# Tuning a minibinder against a replication initiator protein

The target was the replication initiator A N-terminal domain-containing protein from Erysipelotrichaceae.

Target sequence: MKNDSFYKLPKRLFLDARYKHLSISSKVLYALLLDRKALSIKNNWIDANGDYYLYFTNGEAKKILNCGNEKISKLFKELEAVNLILRKRQGLRKPNIIYVYRI

Starting minibinder: DDEDEEKRIRIARFEVDGEEFEAVLEITDNEILITILPDGGKTIDAIAKMDDDGNFLFKLLKDDDAEDLEYVAAVLEYFLLNQ

All structures and outcomes here are computed predictions, untested by experiment.

## 1. Ile47→Phe/Asn55→Glu/Leu69→Val

In the starting binder, strand residues Ile47 and Asn55 touched the target's Phe6 and Lys8/Pro10 respectively, while helical Leu69 met target Tyr7 and Val28. With these swaps, predicted binding weakened sharply. All three positions kept their partners, and Glu55 added a hydrogen bond to the target's Lys11 backbone, so the contacts left the drop unexplained.

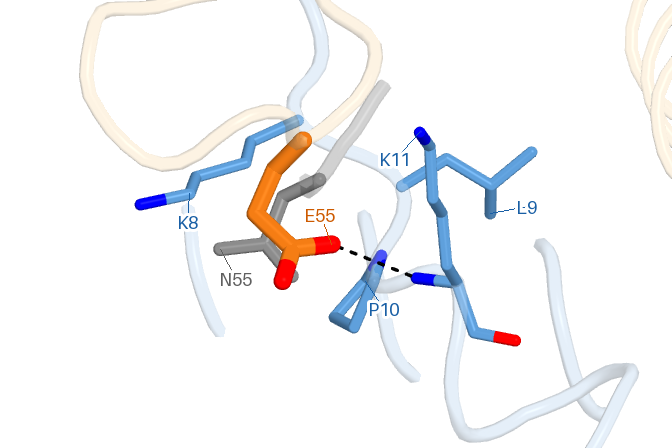
Asn55→Glu beside target Lys8 through Lys11, with the old side chain gray, the new one orange and target residues blue. Only one of the repeated predictions is pictured each time, with dashes for its possible hydrogen bonds; some don't hold up in repeat predictions, and the text doesn't count them.

## 2. Leu57→Gln/Asp63→Tyr/Glu77→Ser

Binder Leu57 lay against the target's Phe6 and Lys8, and Asp63 grazed Lys2. Helical Glu77 touched target Phe14 and formed a salt bridge with Lys27. Predicted affinity following the swaps turned out lower. Gln57 lost Lys8, Tyr63 found no stable partner and Ser77 gave up the salt bridge. Reduced hydrophobic cover and the missing charge pair may both have contributed.

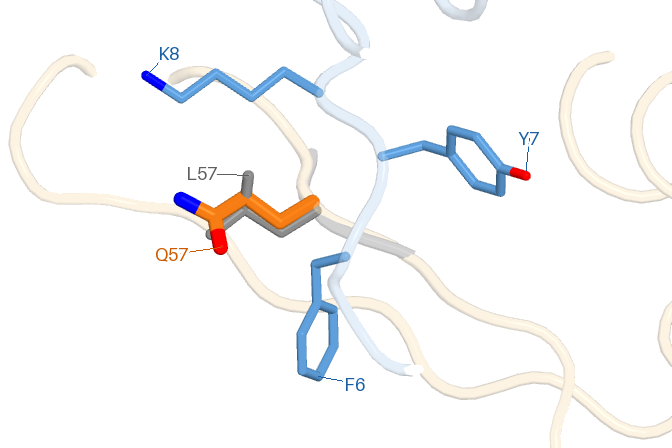
Leu57→Gln beside target Phe6, Tyr7 and Lys8.

## 3. Leu57→Val/Phe58→Arg/Ala74→Gly

Next to Leu57, binder Phe58 made a backbone hydrogen bond with target Tyr7 and rested against Tyr7 and Leu9. Ala74 brushed target Ile24. Our calculations indicated that these swaps strongly disfavored complex formation, yielding no reliable binding mode. Arginine may have suited those greasy surroundings poorly, and glycine tends to destabilize helices.

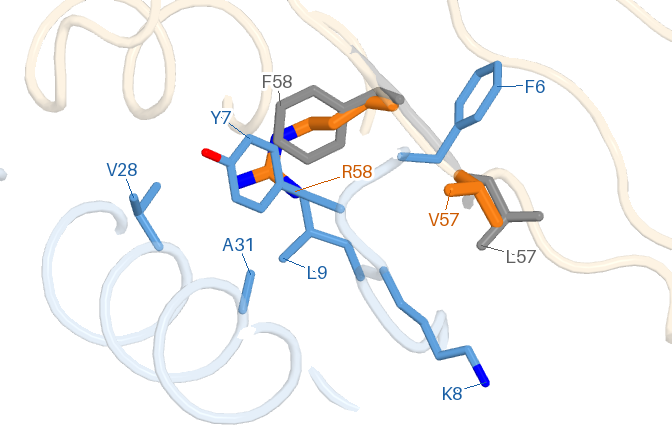
Phe58→Arg/Leu57→Val overlaid on the earlier pose, near target Phe6 through Leu9.

## 4. Phe58→Glu/Lys59→Arg/Ala74→Trp

Phe58 and Ala74 changed again, along with binder Lys59, which touched target Phe6. With this trio, predicted binding fell steeply, and the binder could not be placed with confidence. Burying a charge near target Leu9 or crowding Ile24 with tryptophan could each have been responsible.

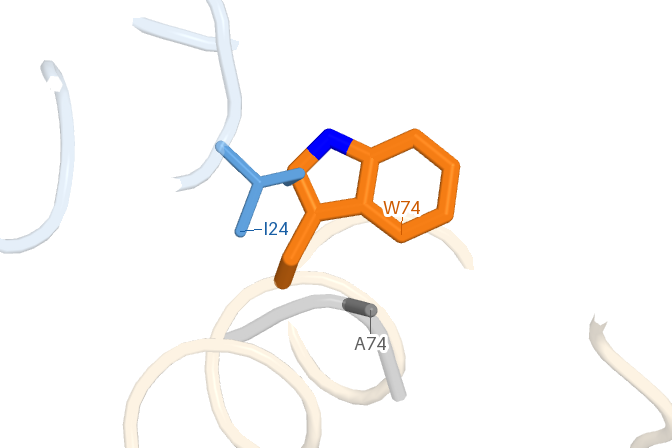
Ala74→Trp overlaid on the earlier pose, near target Ile24.

## 5. Gly54→Gln/Phe58→Ser/Lys62→Gln

Flanking Phe58, binder Gly54 and Lys62 only skimmed the target's Lys11 and Lys2 respectively. Computed affinity following the swaps was essentially unchanged, and the starting design remained the running best.

Ser58 kept the backbone bond to target Tyr7 but lost the side-chain packing. Gln54 gained a backbone bond with target Lys11, and binder Asp17 formed a salt bridge with target Lys71, possibly compensating. An aromatic ring at 58 was evidently not essential.

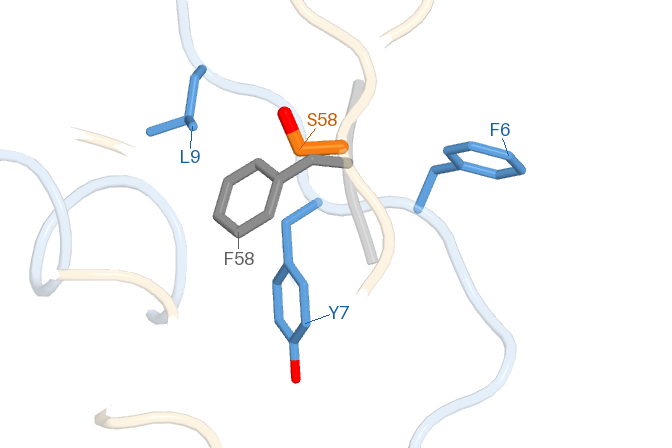
Phe58→Ser beside target Phe6, Tyr7 and Leu9.

## 6. Phe58→Asn/Glu77→Leu/Leu81→Val

This variant replaced Phe58, the salt-bridging Glu77 and binder Leu81, at the fringe of target Phe14 and Leu15. Our calculations indicated that it heavily disfavored the complex, leaving no trustworthy pose. Since serine had been tolerated at 58, polarity alone seemed an insufficient explanation. Asparagine's larger polar group or the helix swaps may have mattered.

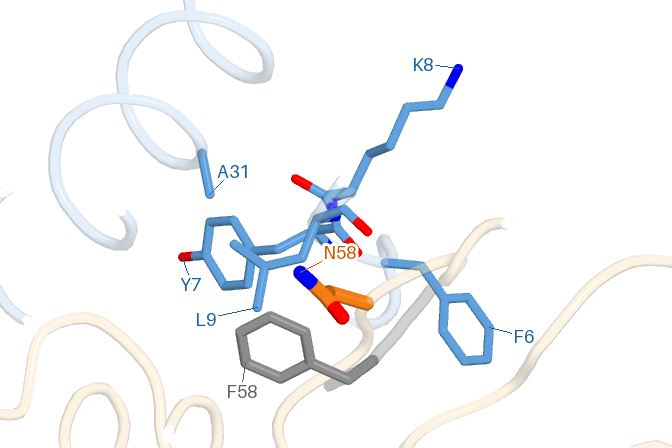
Phe58→Asn overlaid on the earlier pose, near target Phe6 through Leu9.

## 7. Lys62→Arg/Ala73→Met/Leu80→Ser

Binder Lys62 lay near target Lys2, and Ala73 hardly reached Leu9, Phe14, Ile24 and Val28. Leu80 leaned on target Lys11, Phe14 and Leu15. With these swaps, predicted binding held about steady, so none was kept. Met73 engaged all four of alanine's neighbors plus target Lys27, while Ser80 lost Lys11. Better filling at one site may have offset thinner packing at the other.

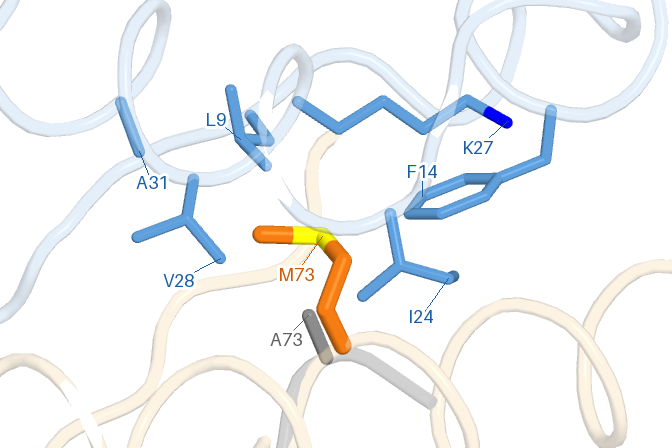
Ala73→Met among target Leu9, Phe14, Ile24, Lys27 and Val28.

## 8. Leu69→Val/Glu77→Asp/Leu81→Trp

Along the binder's helix, Leu69 touched target Tyr7 and Val28, Glu77 paired with Lys27, and Leu81 skirted Phe14 and Leu15. Predicted affinity following the swaps turned out much lower. Asp77 lost the salt bridge, Trp81 settled against Leu15 and Val69 kept its partners. Both variants carrying Val69 had now fared badly, perhaps because valine is shorter than leucine and less comfortable in helices.

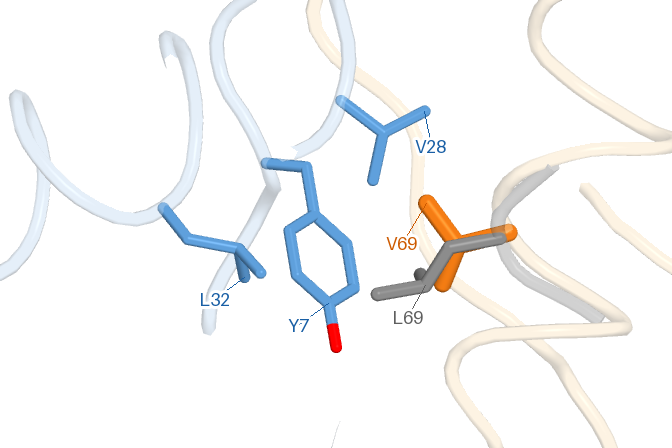
Leu69→Val beside target Tyr7, Val28 and Leu32.

## 9. Ile47→Thr/Leu57→Trp/Glu77→Val

Binder Ile47 and Leu57 shared the target's Phe6, with Leu57 also touching Lys8, while Glu77 met Phe14 and Lys27. Our calculations indicated that the swaps disfavored complex formation. Thr47 and Trp57 retained their partners, but Val77 kept only Phe14. A shorter, branched residue in the helix was one plausible cost.

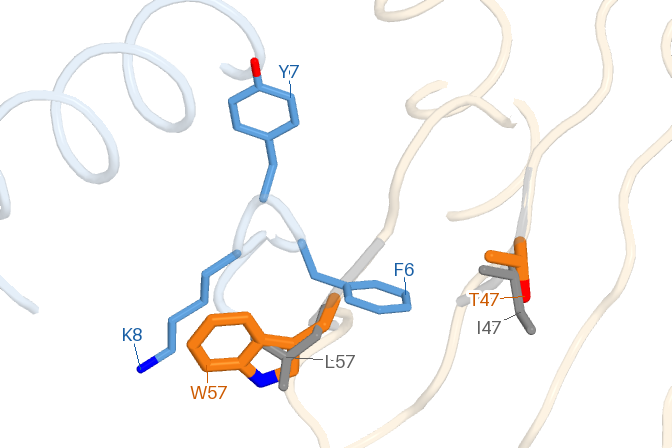
Leu57→Trp/Ile47→Thr beside target Phe6, Tyr7 and Lys8.

## 10. Leu57→Trp/Phe58→Pro/Leu80→Val

Binder Leu57 and Phe58 together covered target Phe6 through Leu9, and Leu80 touched Lys11, Phe14 and Leu15. With these swaps, predicted binding improved, and the variant became the running best.

Trp57 spanned target Phe6, Tyr7 and Lys8. Pro58 preserved the packing with Tyr7 and Leu9 and the backbone bond to Tyr7, which proline can accept through its carbonyl. Val80 lost target Lys11, but binder Gly54 bonded to that residue's backbone and Phe56 leaned against it. Proline may have stiffened the strand in a useful shape, although no swap could be credited alone.

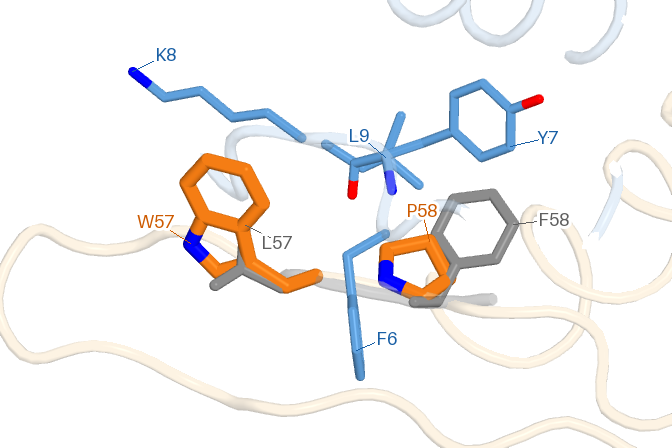
Phe58→Pro/Leu57→Trp beside target Phe6 through Leu9.

## 11. Lys59→Arg/Asp65→Ser/Leu81→Phe

In the new running best, Lys59 lay along target Asp4, Ser5 and Phe6. Binder Asp65 had no lasting contact, and Leu81 remained peripheral. Modelled affinity following the swaps was about the same, and they were dropped. Arg59 reproduced lysine's contacts, as suited a similarly long, positive side chain. Phe81 engaged target Phe14 and Leu15 without evident benefit.

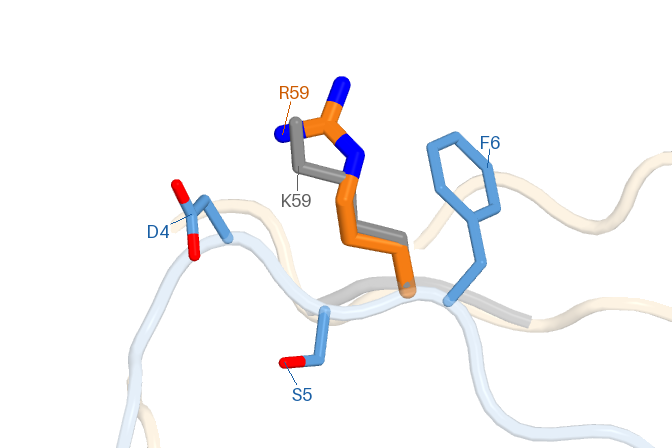
Lys59→Arg beside target Asp4, Ser5 and Phe6.

## 12. Leu60→Ile/Asp64→Gln/Leu69→Phe

Binder Leu60 grazed target Asn3, to which loop residue Asp64 made a hydrogen bond involving the backbone. Leu69 touched target Tyr7 and Val28. Our calculations indicated that the swaps worked against complex formation. Phe69 additionally reached target Ala31, but Ile60 and Gln64 both let go of Asn3, which may have loosened the hold on the target's N-terminus.

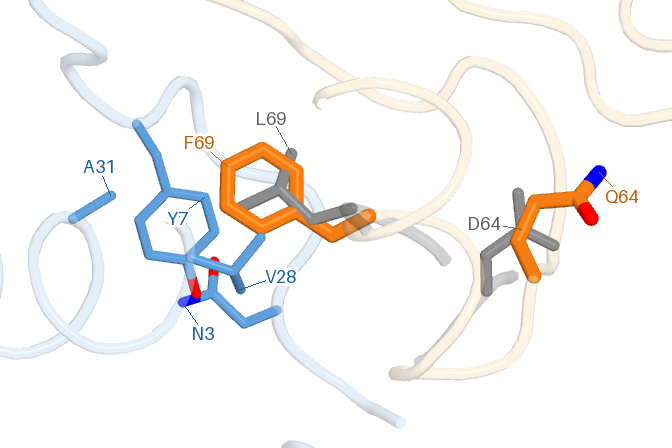
Leu69→Phe/Asp64→Gln near target Asn3, Tyr7, Val28 and Ala31.

## 13. Ala66→Ile/Glu70→Ile/Glu77→Arg

On the binder's helix, Ala66 touched only target Met1. Glu70 hydrogen-bonded to target Ser25 and lay against Val28 and Leu65, while Glu77 met Phe14, Ile24 and Lys27. With these swaps, predicted binding strengthened, giving a new running best.

Ile66 reached the target's Asn3, Tyr7, Leu32 and Ile64. Ile70 kept Ser25 and Val28 without the hydrogen bond, and Arg77 kept only Phe14. The added hydrophobic packing probably outweighed the lost polar contacts. The salt bridge to Lys27 was dispensable, at least in this combination.

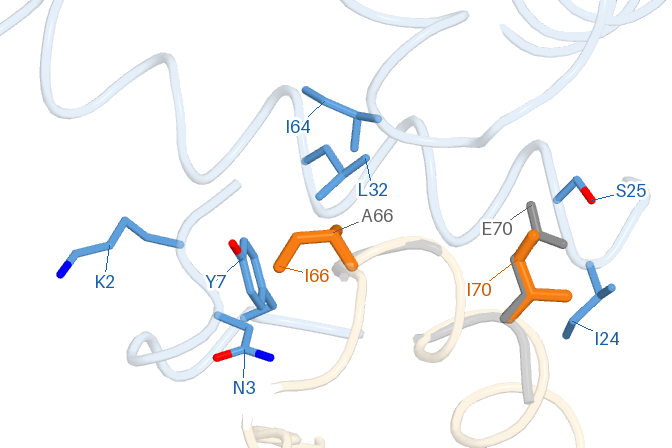
Ala66→Ile/Glu70→Ile near target Asn3, Tyr7, Ser25, Leu32 and Ile64.

## 14. Pro58→Val/Leu60→Arg/Leu69→Tyr

Binder Pro58 nestled against target Tyr7 and Leu9, Leu60 against Asn3, and Leu69 against Tyr7. Computed affinity following the swaps came out lower. Tyr69 added target Val28, but Val58 retained only its backbone bond and Arg60 lost Asn3. Binder Trp57 and Asp64 also shed contacts, suggesting a poorer fit along the strand and loop.

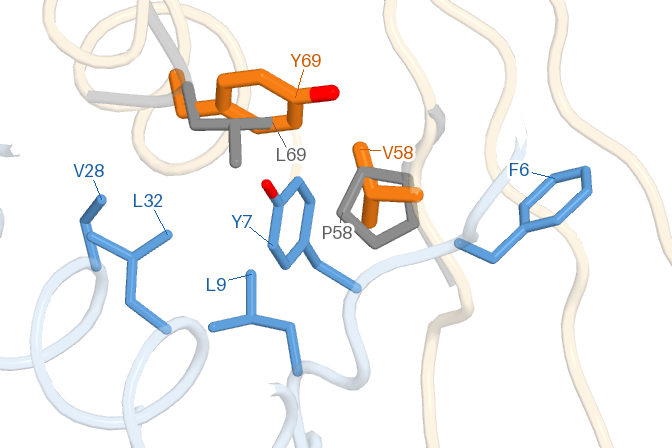
Pro58→Val/Leu69→Tyr near target Tyr7, Leu9, Val28 and Leu32.

## 15. Pro58→Trp/Asp64→Glu/Glu67→Met

Besides Pro58 and the Asn3-bonding Asp64, this variant replaced binder Glu67, which touched target Leu65 and hydrogen-bonded to Asn66. Our calculations indicated that it disfavored the complex. Trp58 contacted target Tyr7, Lys8 and Leu9, but Glu64 and Met67 lost their predecessors' hydrogen bonds. Binder Phe56 also slipped off target Phe14, hinting that the bulky ring displaced its neighbors.

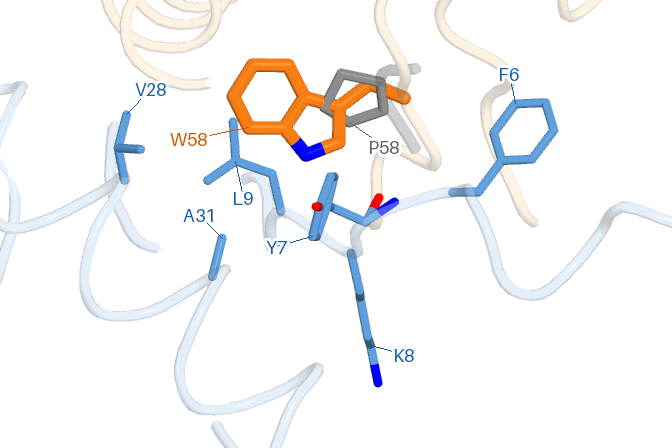
Pro58→Trp near target Phe6 through Leu9, Val28 and Ala31.

## 16. Asn55→Asp/Asp64→Val/Ile70→Leu

Binder Asn55 touched target Lys8 and Pro10, Asp64 held Asn3, and Ile70 covered Ser25 and Val28. With these swaps, predicted binding weakened. Asp55 gained a salt bridge with target Lys8, and Leu70 added Ile24. However, Val64 released Asn3 and binder Gly54 lost its backbone bond to target Lys11, possibly a greater cost.

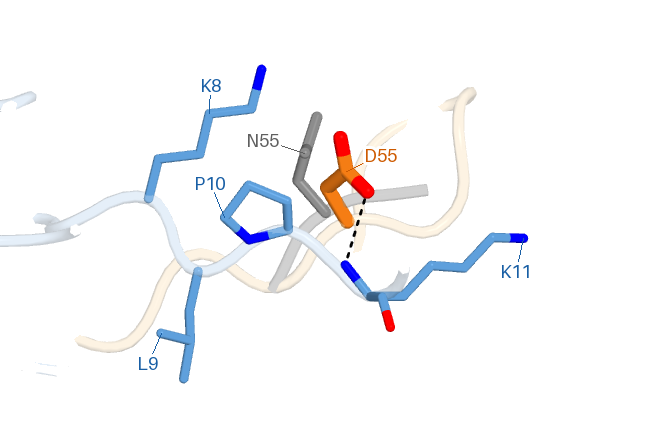
Asn55→Asp beside target Lys8 through Lys11.

## 17. Gly54→Trp/Phe56→Ser/Ala74→Ser

Binder Gly54 and Phe56 made backbone bonds with target Lys11 and Leu9 respectively. Phe56 also lay against Lys11 and Phe14, and Ala74 sat near Ile24. Predicted affinity following the swaps was far lower, with no dependable pose. Removing the ring at 56 probably stripped away a hydrophobic anchor, though either other swap could have contributed.

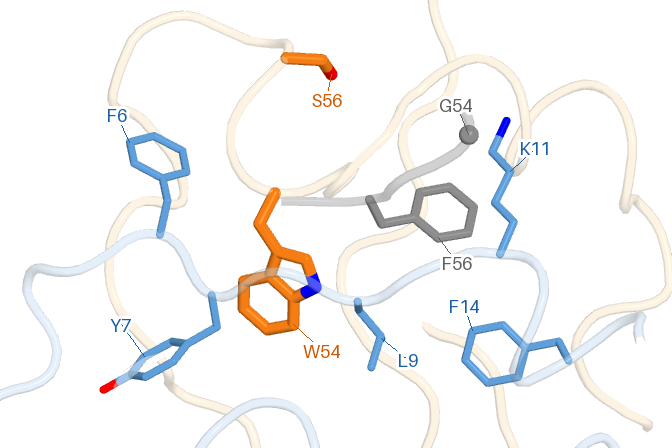
Phe56→Ser/Gly54→Trp overlaid on the earlier pose, near target Leu9, Lys11 and Phe14.

## 18. Lys49→His/Lys59→Asn/Ile70→Leu

Binder Lys49 and Lys59 both touched target Phe6, with Lys59 extending to Asp4 and Ser5. Ile70 met target Ser25 and Val28. Our calculations indicated that the swaps made complex formation less favorable. His49 lost Phe6 and Asn59 lost Asp4, suggesting that the lysines' reach mattered. Leu70 again added target Ile24, while binder Ile66 lost target Leu32.

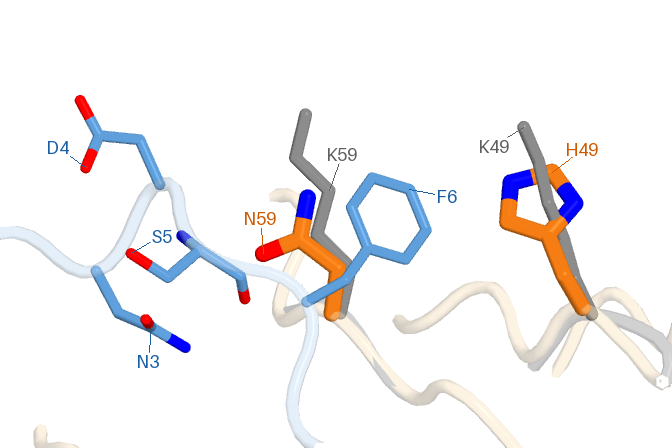
Lys59→Asn/Lys49→His beside target Asn3 through Phe6.

## 19. Asp17→Leu/Asp64→Ser/Leu69→Arg

Binder Asp17 lay just within reach of target Lys71, Asp64 bonded to Asn3, and Leu69 rested on Tyr7. With these swaps, predicted binding dropped sharply, and no convincing pose emerged. Arginine at 69 would have pushed a charge toward a largely hydrophobic surface, a plausible but unisolated cause.

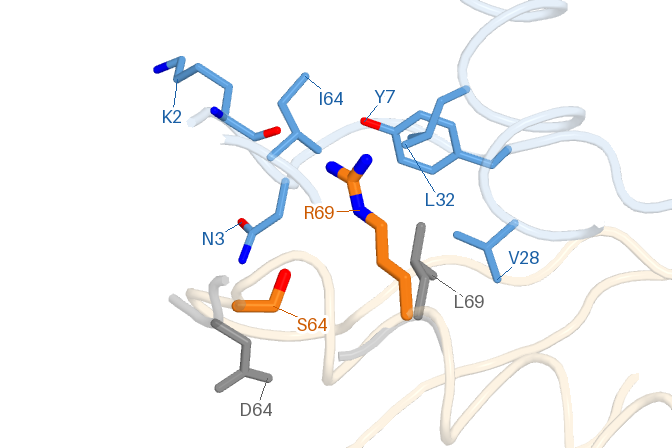
Leu69→Arg/Asp64→Ser overlaid on the earlier pose, near target Asn3, Tyr7, Val28 and Leu32.

## What this target wants

Variant 13 was the overall best. It carried Leu57→Trp/Phe58→Pro/Leu80→Val and Ala66→Ile/Glu70→Ile/Glu77→Arg, and was predicted to bind better than the start, with a confidently modelled interface.

Final minibinder: DDEDEEKRIRIARFEVDGEEFEAVLEITDNEILITILPDGGKTIDAIAKMDDDGNFWPKLLKDDDIEDLIYVAAVLRYFVLNQ

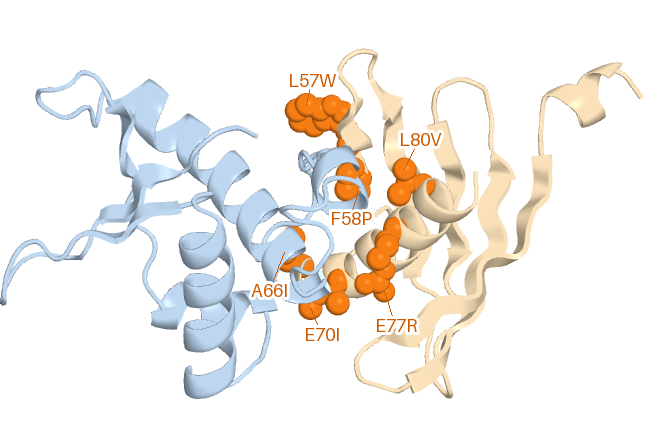
The final complex, with the target pale blue, the binder pale orange and side chains changed from the start as orange spheres.

The predictions favored a binder strand running alongside the target's N-terminal stretch, with backbone bonds from binder positions 54, 56 and 58 to target Lys11, Leu9 and Tyr7. The preferred strand carried aromatic rings at 56 and 57, compact proline at 58, and long, positive side chains at 49 and 59 beside target Phe6. In the following loop, Asp64 held target Asn3, and every variant replacing it fared worse.

On the binder's helix, the predictions favored aliphatic side chains: Ile66 against target Tyr7, Leu32 and Ile64, Leu69 against Tyr7, Ile70 against Val28, and Val80 against Phe14 and Leu15. Glu67 supplied a hydrogen bond to target Asn66, while Arg77 touched Phe14 without needing a salt bridge.

Because swaps always came in groups, the warnings are tentative. The predictions argued against charge at binder position 58, losing the ring at 56, and replacing Leu69 or Ala74. They also cautioned against chasing new contacts at the expense of the backbone bonds and packing already in place.